# Fitting a helical minibinder to a DUF559 surface

This site asks a binder to cover exposed nonpolar side chains while accommodating the acids and bases that lie right beside them. Burying the first is generally rewarding, whereas burying a charge without a partner is costly. The target is a DUF559 domain-containing protein from Bacteroidota, possibly just one domain of it.

Target sequence: MLSVNSKLNHPIYHGAKAKTLSKAHDLRLDMTPMERVLWNELRNKKVLGYRFRRQHAISQFIVDFYCHEAKLVIEVDGGYHTIPDQKEYDEGRTAELENLGLKLIRFTNKEVELDIKKVINQITNYLQHFAPPKSSPVGRT

Starting binder, 67 residues: MREEFQEMLIAMDFMLRRLRKKLPPEEYKEYFYKFLRLRRAFFQEGGDYDPEEIRELYRELMRLLRQ

Predicted structure:
């Protein structure tokens, strides 16, 4: 088992600080219902053997789900919002994550609630077309 | 001390994404713009940020998540 300090230095955190990991941990118990529905499908490497982490600290962000091997961030969003600057903020957040080499895929609560099979198919399609690293594929590290 | 406030702002981004599903739009808007102002002061404007405002917003967002 990796020590806490080893986990903090691991590239899966993209430089996140120890206290950011602590706050991400503190927030894990508060998953929304639709985040829990999606997590139940992603956990235990159930999608093509890829490991997902929930409520994961990355750099200066906490994201809903992260797969390091595929560099994939998945988030469940509440859908449309009428605040004028929210779209701009969300696009900036996406750009910052993409500058770290990560892909961000968002699903609405309605998509997760009404058609979880389609959500999982979209994730699976992305993972199937991803070119994995040349390293050993045990558990898709 | 600065690390603590940075972590609160990082957590607030996450908390606000959850709250925009729960709060009336006008109430959420006020918290979102307060967060944007505090984040900008902390990260981009030469570091003249208000630690007590950050603490206060963090506590309020946590309270809202728990109701």
């Amino acid at each position: 088992m990796l020590s806490v300090n080893s986990k903090l230095n691991h590239p899966i955190y993209h430089g996140a600080k120890a206290k950011t990991l602590s706050k991400a941990h503190d927030l894990r118990l508060d998953m929304t219902p639709m985040e829990r529905v999606l997590w139940n499908e992603l956990r235990n490497k159930k999608v093509l053997g890829y490991r997902f982490r929930r409520q994961h600290a990355i750099s200066q962000f906490i994201v809903d789900f992260y797969c390091h091997e595929a560099k994939l961030v998945i988030e469940v969003d509440g859908g449309y919002h009428t605040i004028p600057d929210q779209k701009e903020y969300d696009e900036g957040r996406t750009a910052e994550l993409e500058n770290l080499g990560l892909k961000l895929i968002r699903f609405t609560n309605k998509e997760v609630e009404l058609d979880i099979k389609k959500v999982i198919n979209q994730i699976t399609n992305y993972l199937q077309h991803f070119a994995p690293p040349k390293s050993s594929p045990v558990g898709r590290t | 001390m600065r690390e603590e406030f940075q972590e609160m702002l990082i957590a607030m981004d996450f908390m606000l994404r959850r709250l925009r599903k729960k709060l009336p739009p006008e109430e959420y808007k006020e918290y979102f713009y307060k967060f944007l102002r505090l984040r900008r002061a902390f990260f981009q404007e030469g570091g003249d940020y208000d630690p007590e405002e950050i603490r206060e917003l963090y506590r309020e967002l946590m309270r809202l998540l728990r109701q």

All structures and effects on binding here are computed, judged from predicted complexes and not from measurements.

At the start, binder helix 1 crosses target F61 and I62 and the acids E35, D64 and E75, while helix 2 covers target I83 through Y89. A script chooses the edits. Each candidate is built on the working design, the best so far, and its edits carry forward only if it does better.

## The contact faces of helices 1 and 2

With Q6V/F14R/R17F in place, the binder is predicted to hold the target far more loosely. Binder F14 packs against target L27, Q55 and I62; arginine gives up L27 but hydrogen-bonds to Q55 and pairs with D64. Phenylalanine at 17 merely rests on target D77, abandoning the arginine's salt bridges to D64 and E75 and its hydrogen bond to the I62 backbone. Position 6 loses only a glancing touch, so the central edits are the likelier culprits.

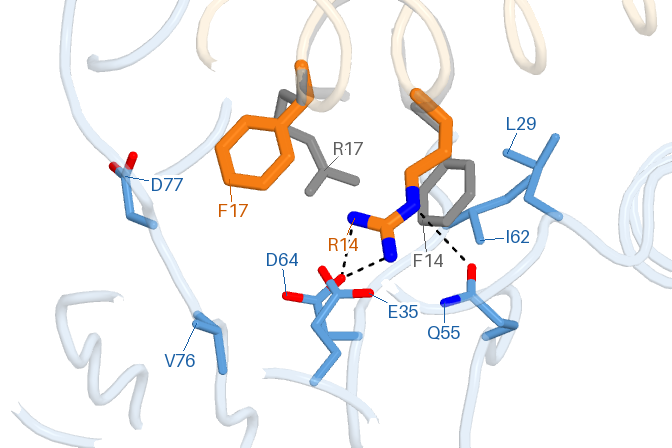
F14R and R17F near target Q55, I62, D64 and D77, with old side chains gray, new ones orange and target residues blue. Only one of the repeated predictions is pictured each time, with dashes for its possible hydrogen bonds; only those that persist from model to model count as bonds in the text.

Here is what F32W/F43S does in the model: it lowers affinity. Tryptophan keeps the phenylalanine's contacts with target D85, Q86 and Y89 but misses I83, and serine no longer reaches target Q60. Both edits give up packing, and either could be responsible.

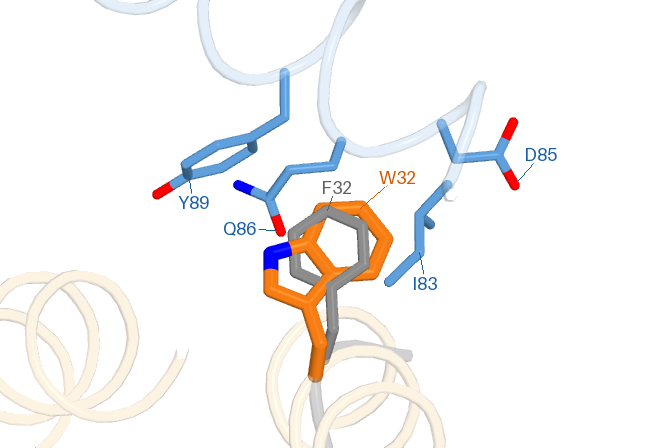
F32W beside target I83, D85, Q86 and Y89.

Predicted binding under R18Y/F43V is essentially preserved. Binder R18 bridges to target E35 and hydrogen-bonds to the D30 backbone, whereas tyrosine simply packs on target L29 and T32. Valine loses target Q60, which suggests that this contact is dispensable. The starting binder remains the working design.

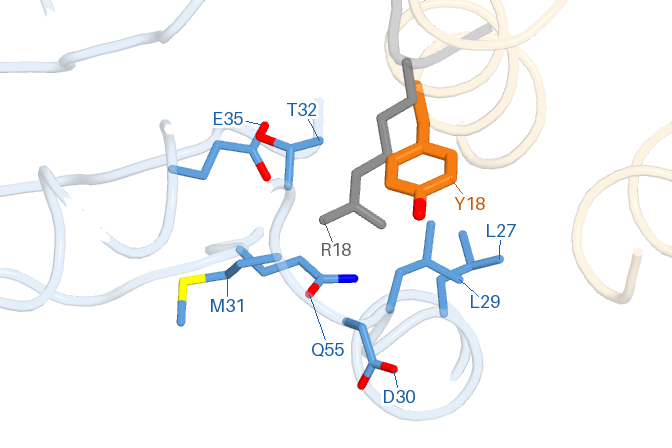
R18Y near target L29, D30, T32 and E35.

R18K/K21D is likely an improvement. Lysine at 18 lets go of target D30 and T32 but bridges to both E35 and D64, a plausible fit for a compact positive group among acids. Aspartate at 21 hydrogen-bonds to target N109, replacing the old lysine's packing on D77 and N109 and its bond to the V76 backbone. The credit cannot be divided, and both edits enter the working design.

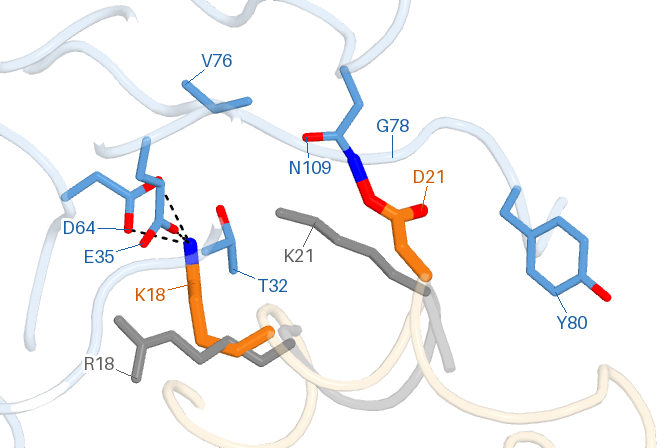
R18K and K21D among target E35, D64, V76 and N109.

## Around target I62 and its charged neighbours

The calculation places D13Q/K18Y far below the working design. Binder D13 pairs with target R93 and hydrogen-bonds to Y89, while K18 engages target E35 and D64. With both charges removed, the binder finds no reliable placement, so there are no new contacts to interpret. Tyrosine at 18 is tolerated in the earlier background, which cautions against blaming it alone.

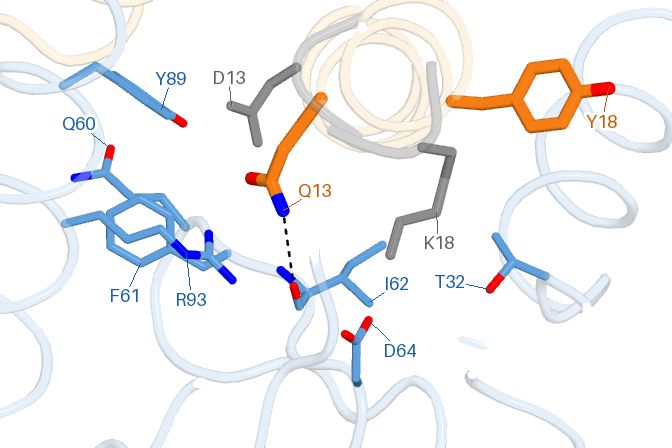
D13Q and K18Y with target T32, D64, Y89 and R93.

For F14E/F35L/L36Y, the computed effect on binding is strongly unfavorable. Glutamate at 14 still touches target L27 and I62, but brings a negative charge close to E35 and D64, probably a repulsive arrangement. Binder R17 also loses its backbone hydrogen bond to target I62. On helix 2, leucine at 35 drops the contact with target Y89, while tyrosine at 36 keeps its own.

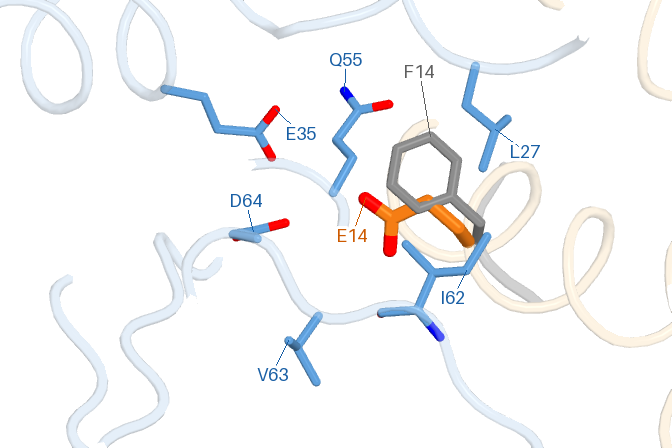
F14E near target L27, E35, I62 and D64.

Once D13R/R17K is introduced, the binder is expected to bind more loosely, and it docks differently. Position 13 leaves target Y89 and R93 to pair with D30. Lysine at 17 leaves target E75 and the I62 backbone for E35, D64 and the V76 backbone. An arginine facing target R93 could explain the relocation, and the new salt bridges apparently do not compensate.

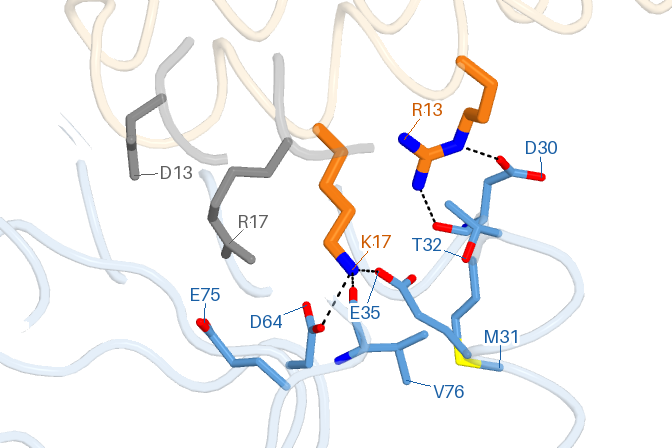
D13R and R17K with target D30, E35, D64 and V76.

What R20H/K29W/R39I does to predicted affinity is to lower it sharply. Binder R20 bridges to target D77 and D90; histidine, shorter and mostly neutral, packs on Y80 instead. Tryptophan at 29 touches target I83 just as lysine does, and isoleucine at 39 loses target Y89. The missing salt bridges are a reasonable suspect, though not an isolated one.

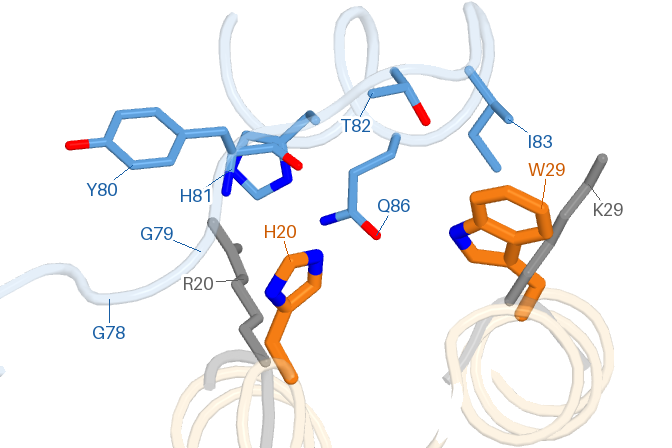
R20H and K29W beside target Y80, H81, I83 and Q86.

Modelled binding under F14K/L36I is impaired. Lysine keeps target I62 and pairs with D64, but surrenders the ring's packing on L27 and Q55. Position 36 touches target Y89 either way. As with arginine, a complementary charge at 14 seems a poor exchange for an aromatic ring.

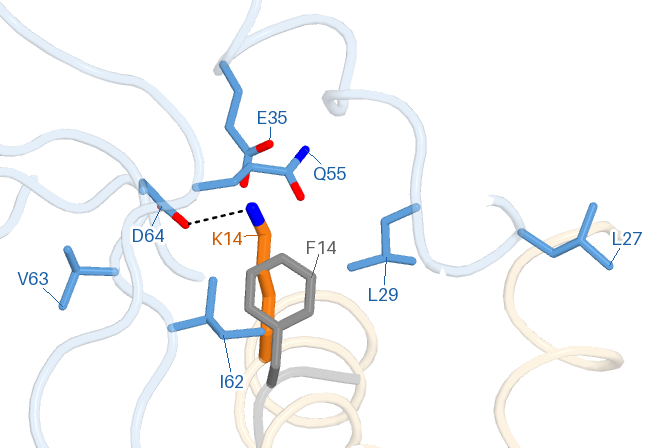
F14K among target L27, Q55, I62 and D64.

F14Y/P25E is likely a gain for binding. Tyrosine keeps a ring on target Q55 and I62 and, although it loses L27, adds hydrogen bonds to E35 and Q55. Its hydroxyl can satisfy polar neighbours without adding charge. Glutamate at 25 trades proline's packing on target Y80 for a hydrogen bond to T82, and binder D13 settles against target F61, R93 and the I62 backbone. Either edit may contribute, and the working design takes both.

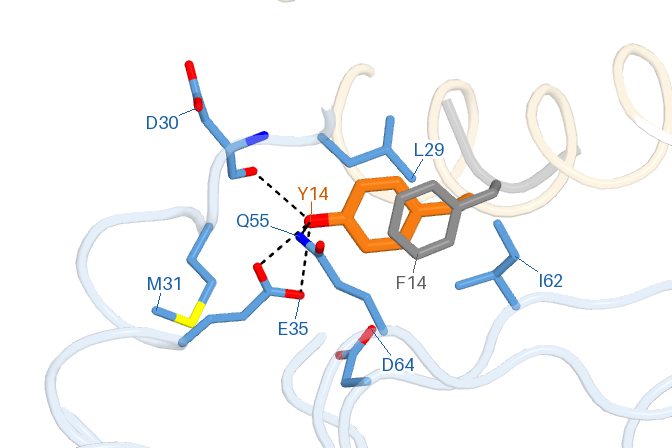
F14Y beside target E35, Q55, I62 and D64.

## The aromatic contacts and the start of helix 1

Y14L/Y28S/Y33W comes out far below the working design in the prediction. Leucine packs on target L27 and I62 but cannot make tyrosine's hydrogen bonds. Serine at 28 loses target I83 and Q86 altogether, and tryptophan at 33 keeps I83 but loses the hydrogen bond to D85. The binder shifts, consistent with these tyrosines collectively setting its position.

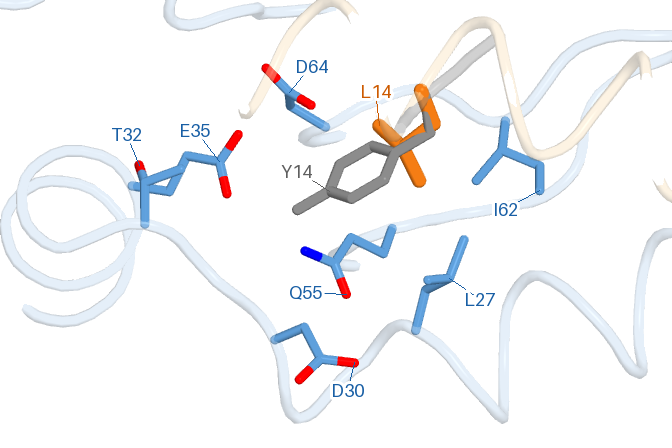
Y14L near target L27, E35, Q55 and I62.

The predicted effect of E7D/F32H is very unfavorable. Either acid at 7 touches target L21. The smaller, more polar histidine keeps target Q86 and Y89 but loses I83 and D85, and contacts at binder D13 and Y14 loosen too. Both replacements for F32 lose target I83, hinting that phenylalanine fits this spot particularly well.

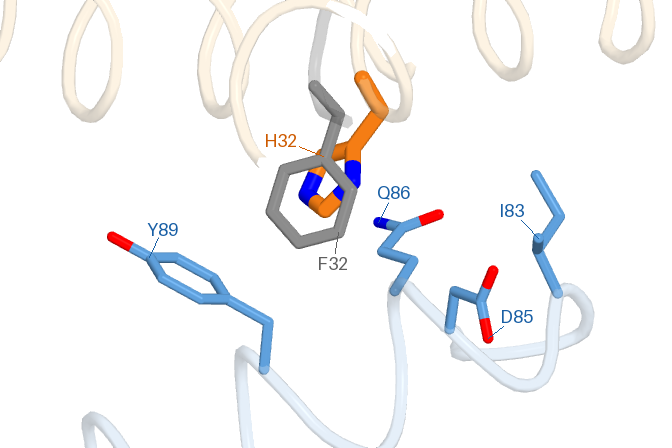
F32H beside target I83, D85, Q86 and Y89.

With E7A/I10T/R40K installed, the binder is predicted to bind about as before. Position 7 moves from target L21 to K19 and K23, and binder E3 gains hydrogen bonds to the target backbone at A18 and K19. Threonine at 10 retains isoleucine's packing on target Q60, F61 and I62, adding T20 and a bond to the Q60 backbone. Position 40 makes no lasting contact. Binder D13 loses some contacts, perhaps offsetting the gains, and the working design stays unchanged.

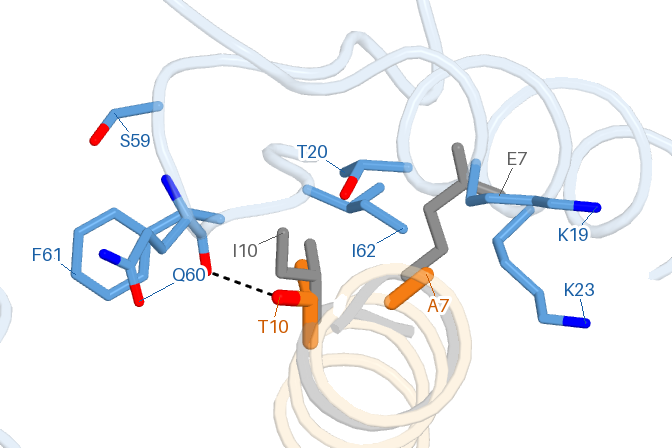
I10T and E7A near target K19, K23, Q60, F61 and I62.

Here is the modelled result of R20Y/Q44M: affinity falls. Tyrosine packs on target H81 and hydrogen-bonds to the Y80 backbone, but gives up arginine's packing on Q86 and salt bridge to D90. Position 44 stays clear of the target before and after, which again points toward a need for positive charge at 20.

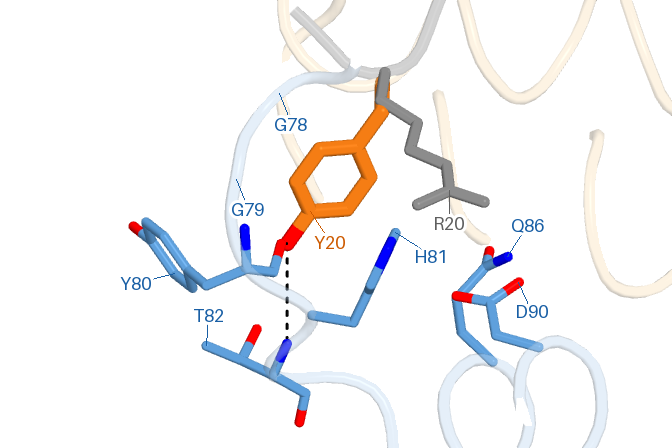
R20Y among target Y80, H81, Q86 and D90.

Computed binding under Y14E/K29F is severely impaired. Glutamate loses tyrosine's hydrogen bonds to target E35 and Q55 and sits near the like charges of E35, D64 and E75, and the binder shifts. Position 29 still packs on target I83, so repulsion at 14 is the more natural explanation.

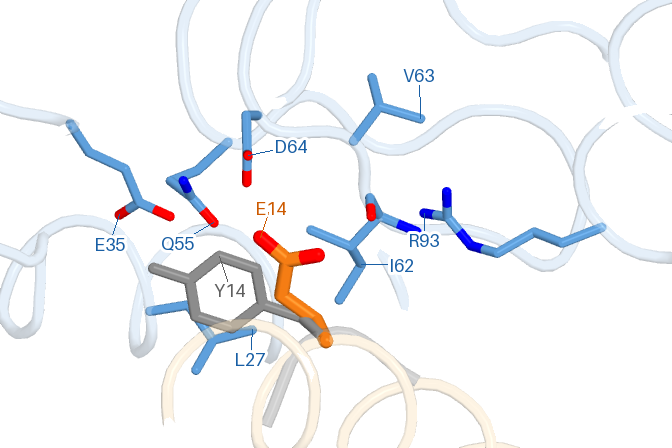
Y14E near target E35, Q55, I62 and D64.

## Target K19, Y89 and the acidic patch

E7A/F35W/Q44E is likely a step up. Alanine again leaves target L21 for K19, and binder E3 again reaches the A18 and K19 backbone, plausibly because a small side chain lets the helix approach. Tryptophan offers target Y89 a broader ring than phenylalanine, while position 44 remains out of contact. E7A also appears in a neutral candidate, and the contacts do not establish what makes the difference here. All three edits join the working design.

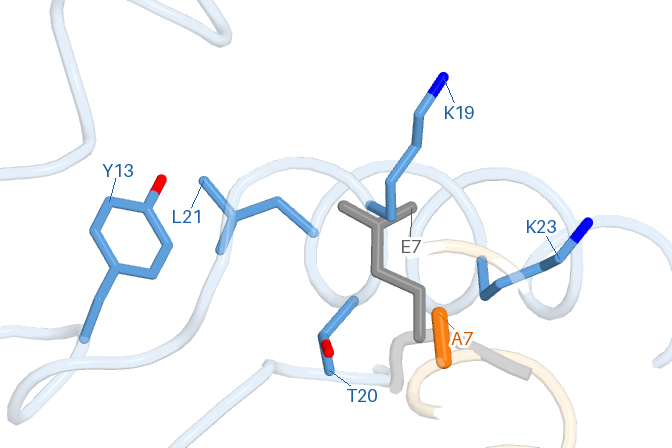
E7A near target K19, T20, L21 and K23.

The model puts R17F/R39M below the working design. Phenylalanine lies against target E75, V76 and D77 but cannot replace arginine's salt bridge to E75 or hydrogen bond to the I62 backbone. Methionine loses target Y89. Although binder R17 sits near the like charge of target R93, its polar contacts appear to be worth that cost.

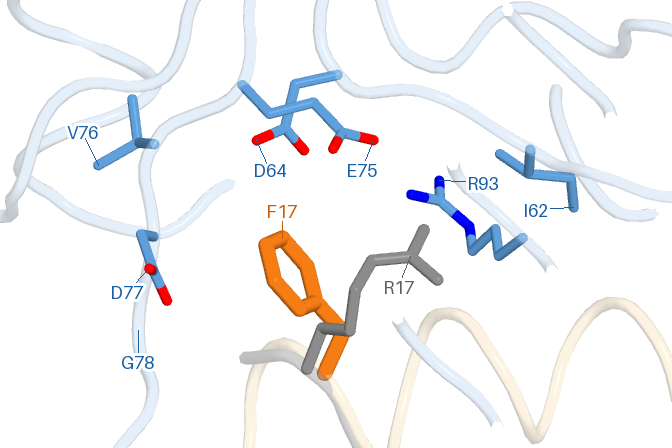
R17F among target I62, E75, V76, D77 and R93.

For K18Y/Y28T, the expected effect on binding is heavily unfavorable. Tyrosine at 18 keeps only target T32, forfeiting lysine's salt bridges to E35 and D64 and its bond to the V76 backbone. Threonine at 28 reaches neither target I83 nor Q86, and binder F32 also slips off I83. Both helices lose contacts, so the damage may well be shared.

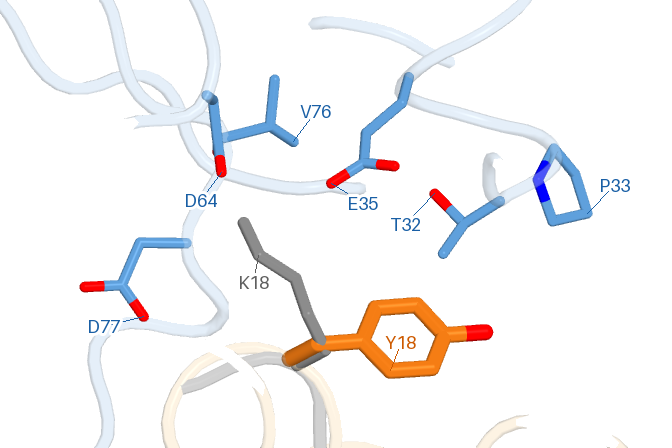
K18Y near target T32, E35, D64 and V76.

## The complete interface

The best design overall carries E7A/F14Y/R18K/K21D/P25E/F35W/Q44E. It is predicted to bind far better than the start, with a confidently modelled interface.

Final binder: MREEFQAMLIAMDYMLRKLRDKLPEEEYKEYFYKWLRLRRAFFEEGGDYDPEEIRELYRELMRLLRQ

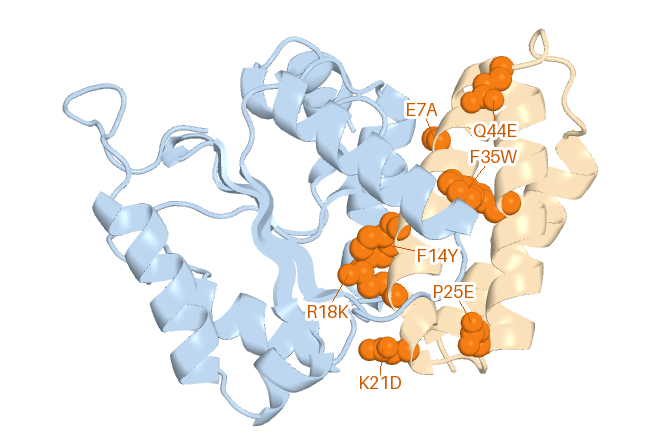
The final complex, with the target pale blue, the binder pale orange and side chains that differ from the start as orange spheres.

Because the edits come in groups, each positional preference is an inference. Along helix 1, the predictions favor an aromatic ring at 14, especially tyrosine, which covers target I62 while hydrogen-bonding to E35 and Q55. Around it they favor matched charges: binder D13 for target R93, R17 for target E75, K18 for target E35 and D64, and R20 for target D90. Alanine at 7 and hydrogen-bonding acids at 21 and 25 accompany gains.

Along helix 2, the predictions favor binder Y28, F32 and Y33 over target I83, D85 and Q86, with an aromatic at 35 against target Y89. Positions 10 and 43 seem more forgiving.

They argue against a charged residue at 14, particularly an acid, against removing the charges at 13, 17 or 20, and against a small side chain at 28. The favored binder lays rings over the target's nonpolar patches and gives the neighbouring charges a partner.